Client: What is the target, and where does the binder sit?

Consultant: It is an Abi-like protein from Fusobacteriales, possibly just one domain of it. A nanobody meets it at a site made of helical surface and neighboring loops.

Client: The target sequence is: MIMVRDEFLTFKEQVKLFKDRGMIITDEEKAEKVLQFINYYKLKECSLPYFKNGQYIQDITFDEILTRFYENKNLRINLLRLTEKVEISLKTKFSYLIGEKFGAYGYLDFYK

The starting nanobody, numbered sequentially along its chain, is: EVQLVESGGGLVQAGGSLRLSCVASGITSLSSNMAWYRQPPGNERDWVATIYEVGTDYADSVKGRFTVSRDNAKNTLYLQMNSLEPEDTATYYCWDLKRKIWGQGTLVTVSS

Here is the predicted structure of the unmutated complex.
């Protein structure tokens, strides 16, 4: 169960609020189950580009927002993997260049 | 025939507060989803706030200063406006999202 602002909302109430804001939700029971595993605020964040003046626009659906949530999560995971790979590559290349010019002990000072 | 009537507008100095009211004639209750809009002189109507069965939304320009609420016993929608600024000067309207009707408007003037 999740606290929303200063008030508690059940999963059923969270679905109701999305709908009252104009989100299209065809399978409410599925949406309730999904909200048990995904934080309401994280889904709301994914929906903000479609939220104008207190209402969702472009006939946005819960399933579309859920798809975007997982696409963003996969992108973040892949970016983290790429960032780690780039970091290791830069450290490796820098250690190699230092070793080539200053011998084995030079790179030990650099990694400190 | 259903009409929405706003009241509580007037002249107030910057930093002051007002509470607007909206009541319906010709029906026993307001809709679950109601909104406040405002029309600055010479401009189009701007969204201010929306109240739902469970929750509220506010325009960024009024967050933390305005509060929308409802008194079911009196069948009345309220807008509490605090820390008023000259830019808040406008005619304020209530809007029934279900019935698609506007109120008559109440003028709020904030002097510097």
């Amino acid at each position: 169960m999740i606290m929303v602002r200063d008030e508690f909302l059940t999963f059923k109430e969270q679905v109701k609020l999305f709908k009252d804001r104009g989100m299209i939700i065809t399978d409410e029971e599925k949406a309730e189950k999904v909200l048990q595993f995904i934080n309401y605020y994280k889904l709301k964040e994914c929906s903000l580009p479609y939220f104008k003046n207190g209402q969702y626009i472009q006939d946005i659906t819960f399933d579309e927002i859920l798809t975007r949530f997982y696409e963003n999560k996969n992108l973040r995971i892949n970016l983290l993997r790429l960032t780690e790979k780039v970091e290791i590559s830069l450290k490796t290349k820098f250690s190699y260049l230092i070793g080539e010019k200053f011998g084995a002990y030079g790179y030990l000072d650099f990694y400190k | 025939e259903v009409q929405l009537v706003e009241s509580g507008g007037g002249l107030v100095q910057a930093g002051g507060s007002l509470r607007l009211s909206c009541v319906a004639s010709g029906i026993t209750s307001l809709s679950s989803n109601m909104a406040w809009y405002r029309q600055p002189p010479g401009n189009e109507r701007d969204w201010v706030a929306t109240i739902y069965e469970v929750g509220t939304d506010y325009a960024d320009s009024v967050k933390g200063r305005f509060t929308v609420s409802r008194d079911n016993a009196k069948n009345t929608l309220y807008l509490q406006m605090n820390s008023l600024e000259p830019e808040d000067t406008a005619t304020y309207y209530c809007w029934d999202l279900k019935r698609k009707i506007w109120g008559q408007g109440t003028l709020v003037t904030v002097s510097s």

What touches what?

Consultant: Every structure and outcome here comes from prediction, with nothing measured at the bench. The binder's CDR2 lies against the target's helical K16, L17, D20 and R21. Framework W47 rests on the target's loop residues N53 and G54, and L97 in CDR3 meets Q55.

Client: The first candidate combines Y52F, V54L and D57S in CDR2. Y52 packs against the target's L17, D20 and R21 and hydrogen-bonds to its G54 backbone. V54 touches K16, while D57 pairs with R21 and touches F51.

Consultant: The calculation strongly disfavors it and finds no reliable pose. Removing both a hydroxyl and a charge may cost two polar anchors, though the mutations cannot be judged separately.

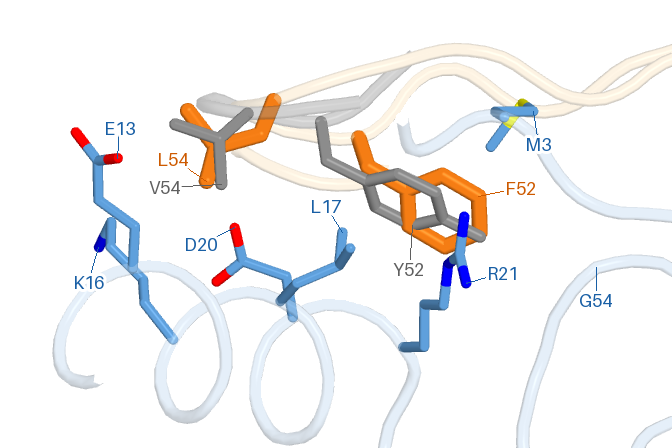
Y52F and V54L near target K16, L17, D20, R21 and G54, with old side chains gray, new ones orange and target residues blue. Dashes in these pictures mark polar contacts in a single prediction; only those that persist from model to model count as bonds in the text.

Client: What about V54W alone, replacing the valine against the target's K16?

Consultant: It is heavily disfavored, with no convincing placement. Tryptophan's double ring may be too large here.

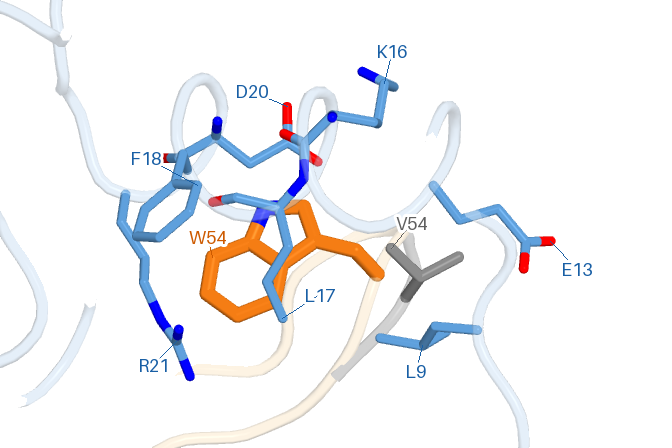
V54W laid onto the parent's pose, near target L9, E13, K16 and L17.

Client: Take N33Y, Y52N and L97R. N33, in CDR1, grazes the target's D20, Y52 lies across L17, D20 and R21, and L97 touches Q55.

Consultant: This candidate also falls far behind, and its pose is uncertain. Losing the broad ring at 52 is one possible cause among three.

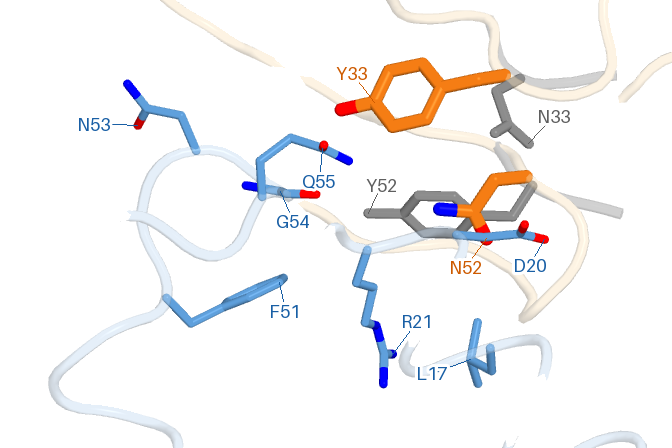
Y52N and N33Y laid onto the parent's pose, near target L17, D20, R21 and Q55.

Client: And N33D by itself, at that light contact with D20?

Consultant: The calculation disfavors it sharply, giving no dependable pose. The size hardly changes, so repulsion from the target's negative D20 is the likely problem.

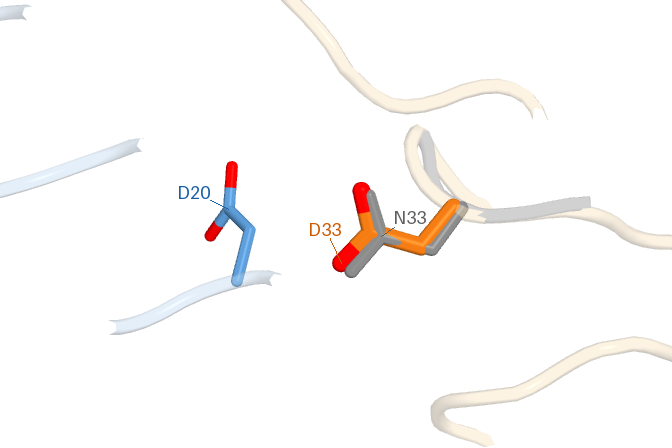
N33D beside target D20.

Client: How about N33R, E53Q and T56A? N33 brushes the target's D20 and T56 brushes R21. E53 forms a salt bridge with K16, but also sits near the like-charged D20.

Consultant: They are strongly disfavored together, and the nanobody finds no clear position. Arginine might be too long despite complementing D20, or the lost salt bridge might matter.

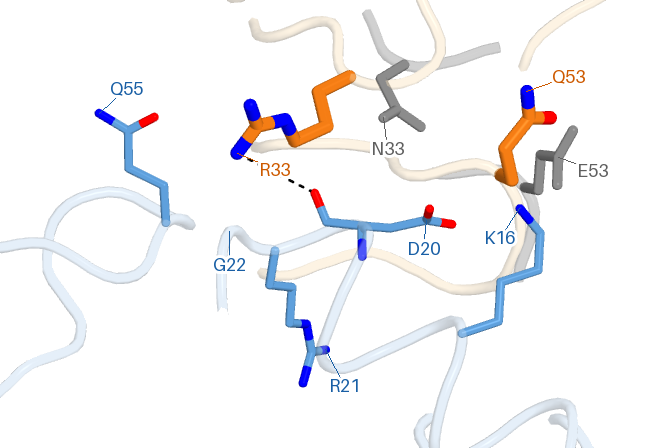
N33R and E53Q near target K16, D20, R21 and Q55.

Client: Next are V54F, D57E and L97N. The old residues contact the target's K16, its R21 and F51, and its Q55, respectively.

Consultant: The calculation favors this candidate, which becomes the parent sequence. F54 spreads over L9, E13 and K16. E57 keeps R21 and F51 and adds a salt bridge to K44, while N97 hydrogen-bonds to Q55. New hydrogen bonds also link the binder's S32 and E53 backbone to D20, and its N33 to Q55. Broader packing and added polar partners could both contribute.

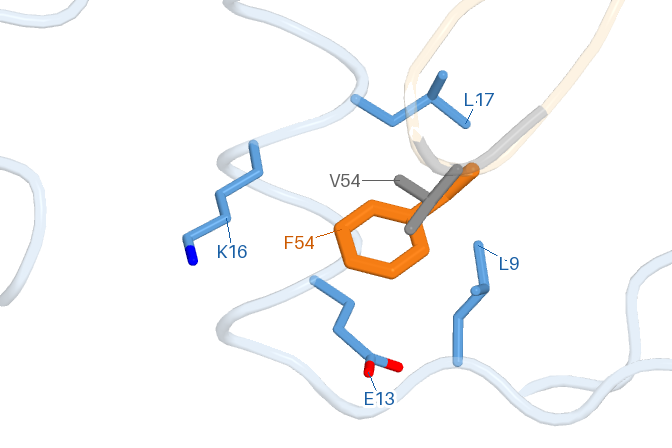
V54F beside target L9, E13, K16 and L17.

Client: What does K98Y do in CDR3, where the lysine has no stable target contact?

Consultant: It is favored and joins the parent sequence. Y98 hydrogen-bonds to the target's D20, and the binder's S32 gains a bond to K16. The stiffer tyrosine may hold a polar group in place better than flexible lysine.

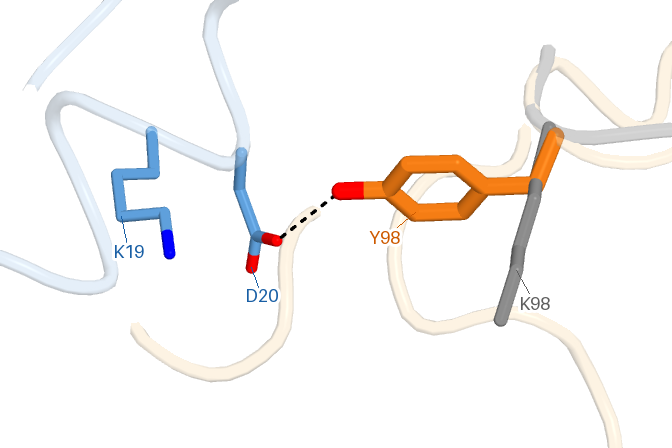
K98Y beside target K19 and D20.

Client: Consider E53A. The glutamate pairs with the target's K16 and bonds through its backbone to D20, whose charge it shares.

Consultant: Alanine is disfavored. It touches K16 and keeps the backbone bond, but the salt bridge goes, as does the binder's E57 packing against R21. Attraction to K16 apparently outweighs repulsion from D20.

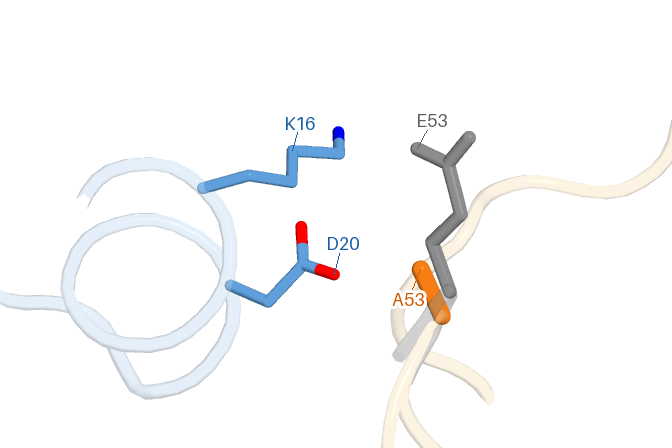
E53A beside target K16 and D20.

Client: And E57F? E57 bridges to the target's R21 and K44 and lies against F51.

Consultant: The calculation disfavors it by a wide margin, leaving no trustworthy pose. A ring could suit F51, but it sacrifices the charge pairing and may crowd the site.

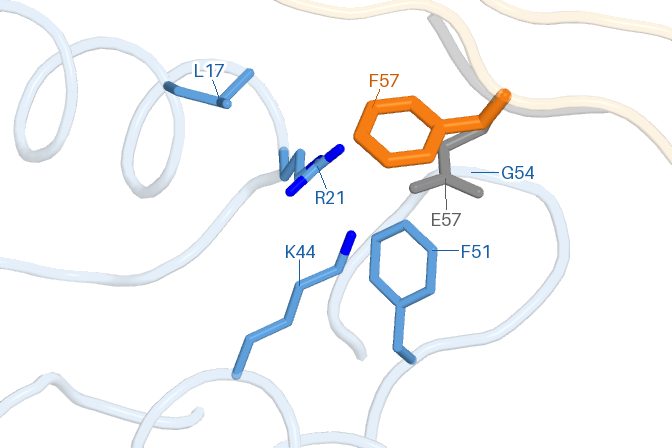
E57F laid onto the parent's pose, near target R21, K44 and F51.

Client: What of N33L? N33 now hydrogen-bonds to the target's Q55 and D20 backbone.

Consultant: Leucine is strongly disfavored, with the placement unresolved. It resembles asparagine in size, but its side chain cannot hydrogen-bond, which probably leaves those partners unsatisfied.

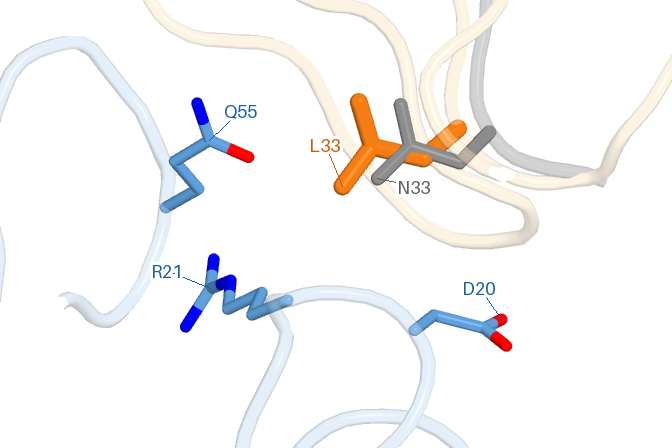
N33L near target D20, R21 and Q55.

Client: Suppose E57D shortens the acid that spans the target's R21 and K44 beside F51.

Consultant: That is disfavored. D57 retains the R21 salt bridge and F51 contact but misses K44, and the binder's W47 loses a hydrogen bond to the target's N53 backbone. Glutamate's extra reach seems to seat this region better.

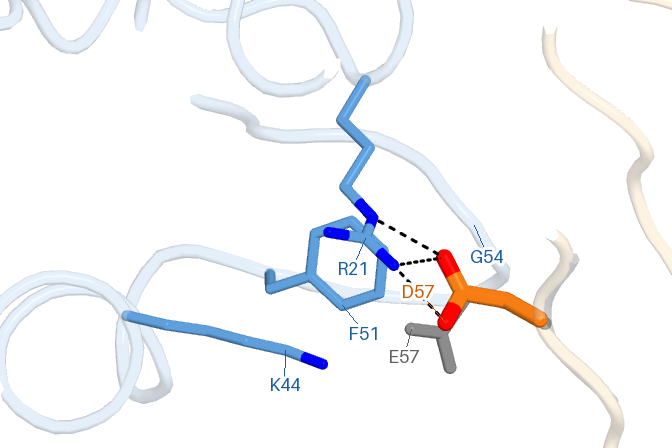
E57D near target R21, K44 and F51.

Client: What happens with G55F in CDR2, where glycine only skims the target's L17?

Consultant: It is heavily disfavored, and no credible pose emerges. There may be no room for a ring, or the loop may need glycine's backbone freedom.

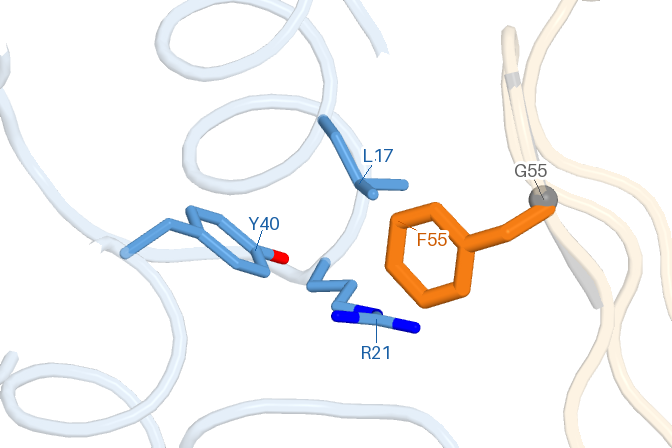
G55F laid onto the parent's pose, near target L17, R21 and Y40.

Client: And N33S, replacing the asparagine bonded to the target's Q55 and D20 backbone?

Consultant: Serine is favored by the calculation and enters the parent sequence. It keeps both hydrogen bonds and nestles against D20, while the binder's N97 gains packing against Q55. A smaller neutral polar group plausibly allows a closer fit. E57 loses its K44 bridge and its packing against R21, so those contacts appear dispensable.

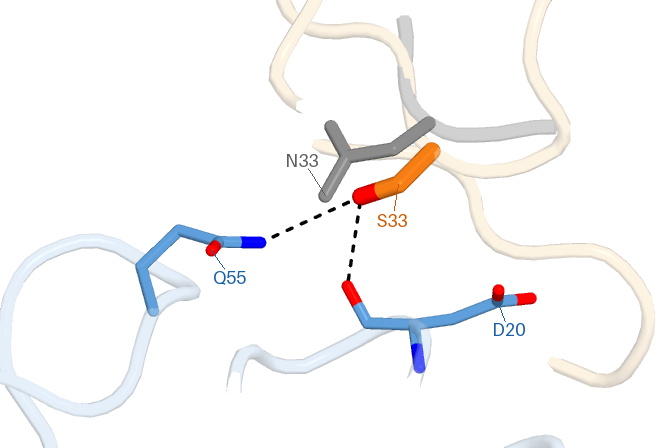
N33S beside target D20 and Q55.

Client: Now take F54V, T56I and Y98K. F54 covers the target's L9, E13 and K16, T56 has no lasting contact, and Y98 hydrogen-bonds to D20 and the K19 backbone.

Consultant: The combination is disfavored. V54 only grazes R5 and L17, I56 stays unengaged, and K98 keeps the K19 bond while merely packing against D20. The binder's T50 and Y52 gain contacts with the target's N53–G54 loop, but S32 loses K16 and S33 loses D20. The nanobody seems to shift away from the helix.

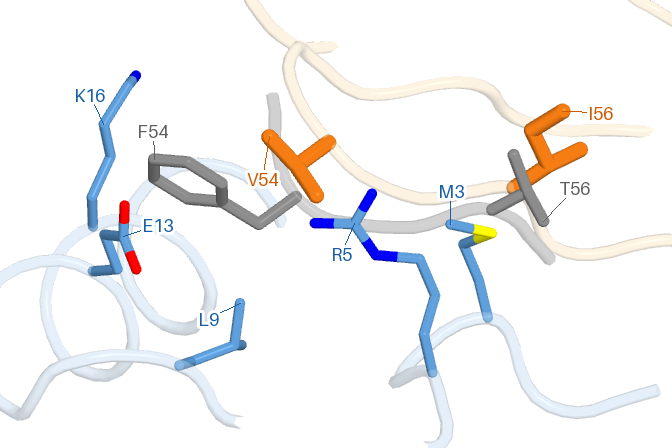
F54V and T56I near target R5, L9, E13 and K16.

Client: What about F54V alone, changing just the ring over L9, E13 and K16?

Consultant: The calculation disfavors it strongly. V54 scarcely reaches L17, and the same contacts are gained and lost elsewhere. This isolates phenylalanine's value, probably as a brace against the helix. The contacts do not explain why the triple mutation suffers less.

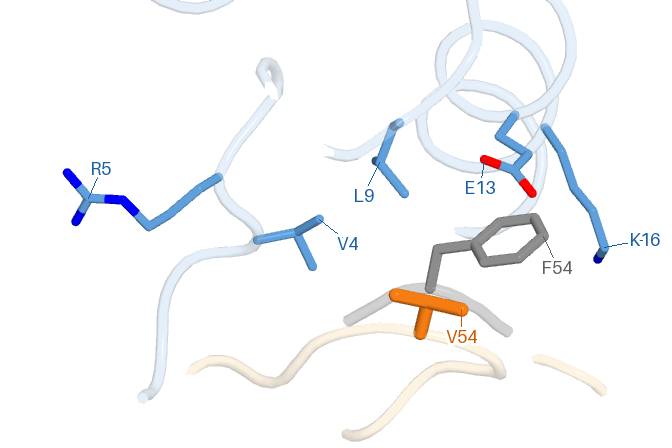
F54V near target R5, L9, E13 and K16.

Client: How do Y52D, E53D and Y98W fare? Y52 covers the target's L17, D20 and R21, E53 pairs with K16, and Y98 bonds to K19 and D20.

Consultant: They are sharply disfavored, without a reliable pose. Another acid near D20, a shorter reach to K16 and a lost hydroxyl could each be responsible.

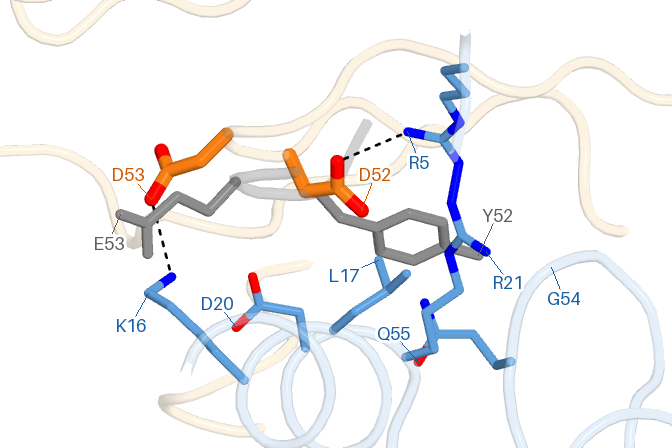
Y52D and E53D near target K16, L17, D20 and R21.

Client: Which design is best overall?

Consultant: The one carrying N33S, V54F, D57E, L97N and K98Y. It is strongly favored over the start, though its predicted interface is only moderately confident.

Its sequence is: EVQLVESGGGLVQAGGSLRLSCVASGITSLSSSMAWYRQPPGNERDWVATIYEFGTEYADSVKGRFTVSRDNAKNTLYLQMNSLEPEDTATYYCWDNYRKIWGQGTLVTVSS

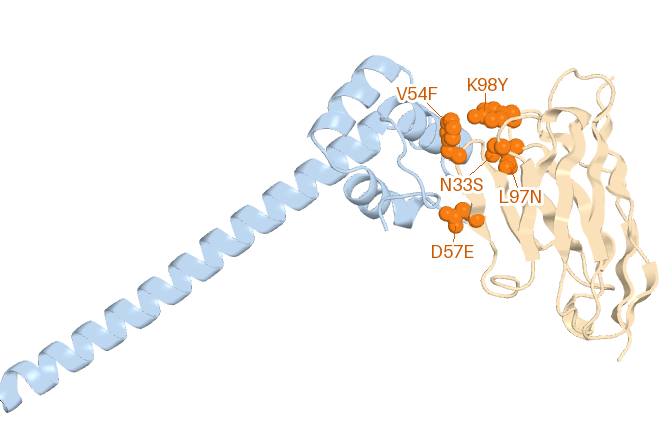
The final complex, with the target pale blue, the binder pale orange and side chains that differ from the start as orange spheres.

Client: So what does this target want from a binder?

Consultant: The predictions favor neutral hydrogen-bonding groups around the target's D20, supplied by S32, S33 and Y98. They favor phenylalanine at 54 over L9, E13 and K16, and glutamates at 53 and 57 facing K16 and R21. Y52 lies across the helix, while W47 and N97 contact the target's N53–Q55 loop, though no single mutation tests those three.

The predictions argue against an acid or leucine at 33, valine or tryptophan at 54, a bulky ring at 55, removing the charge at 53, and shortening or replacing the acid at 57.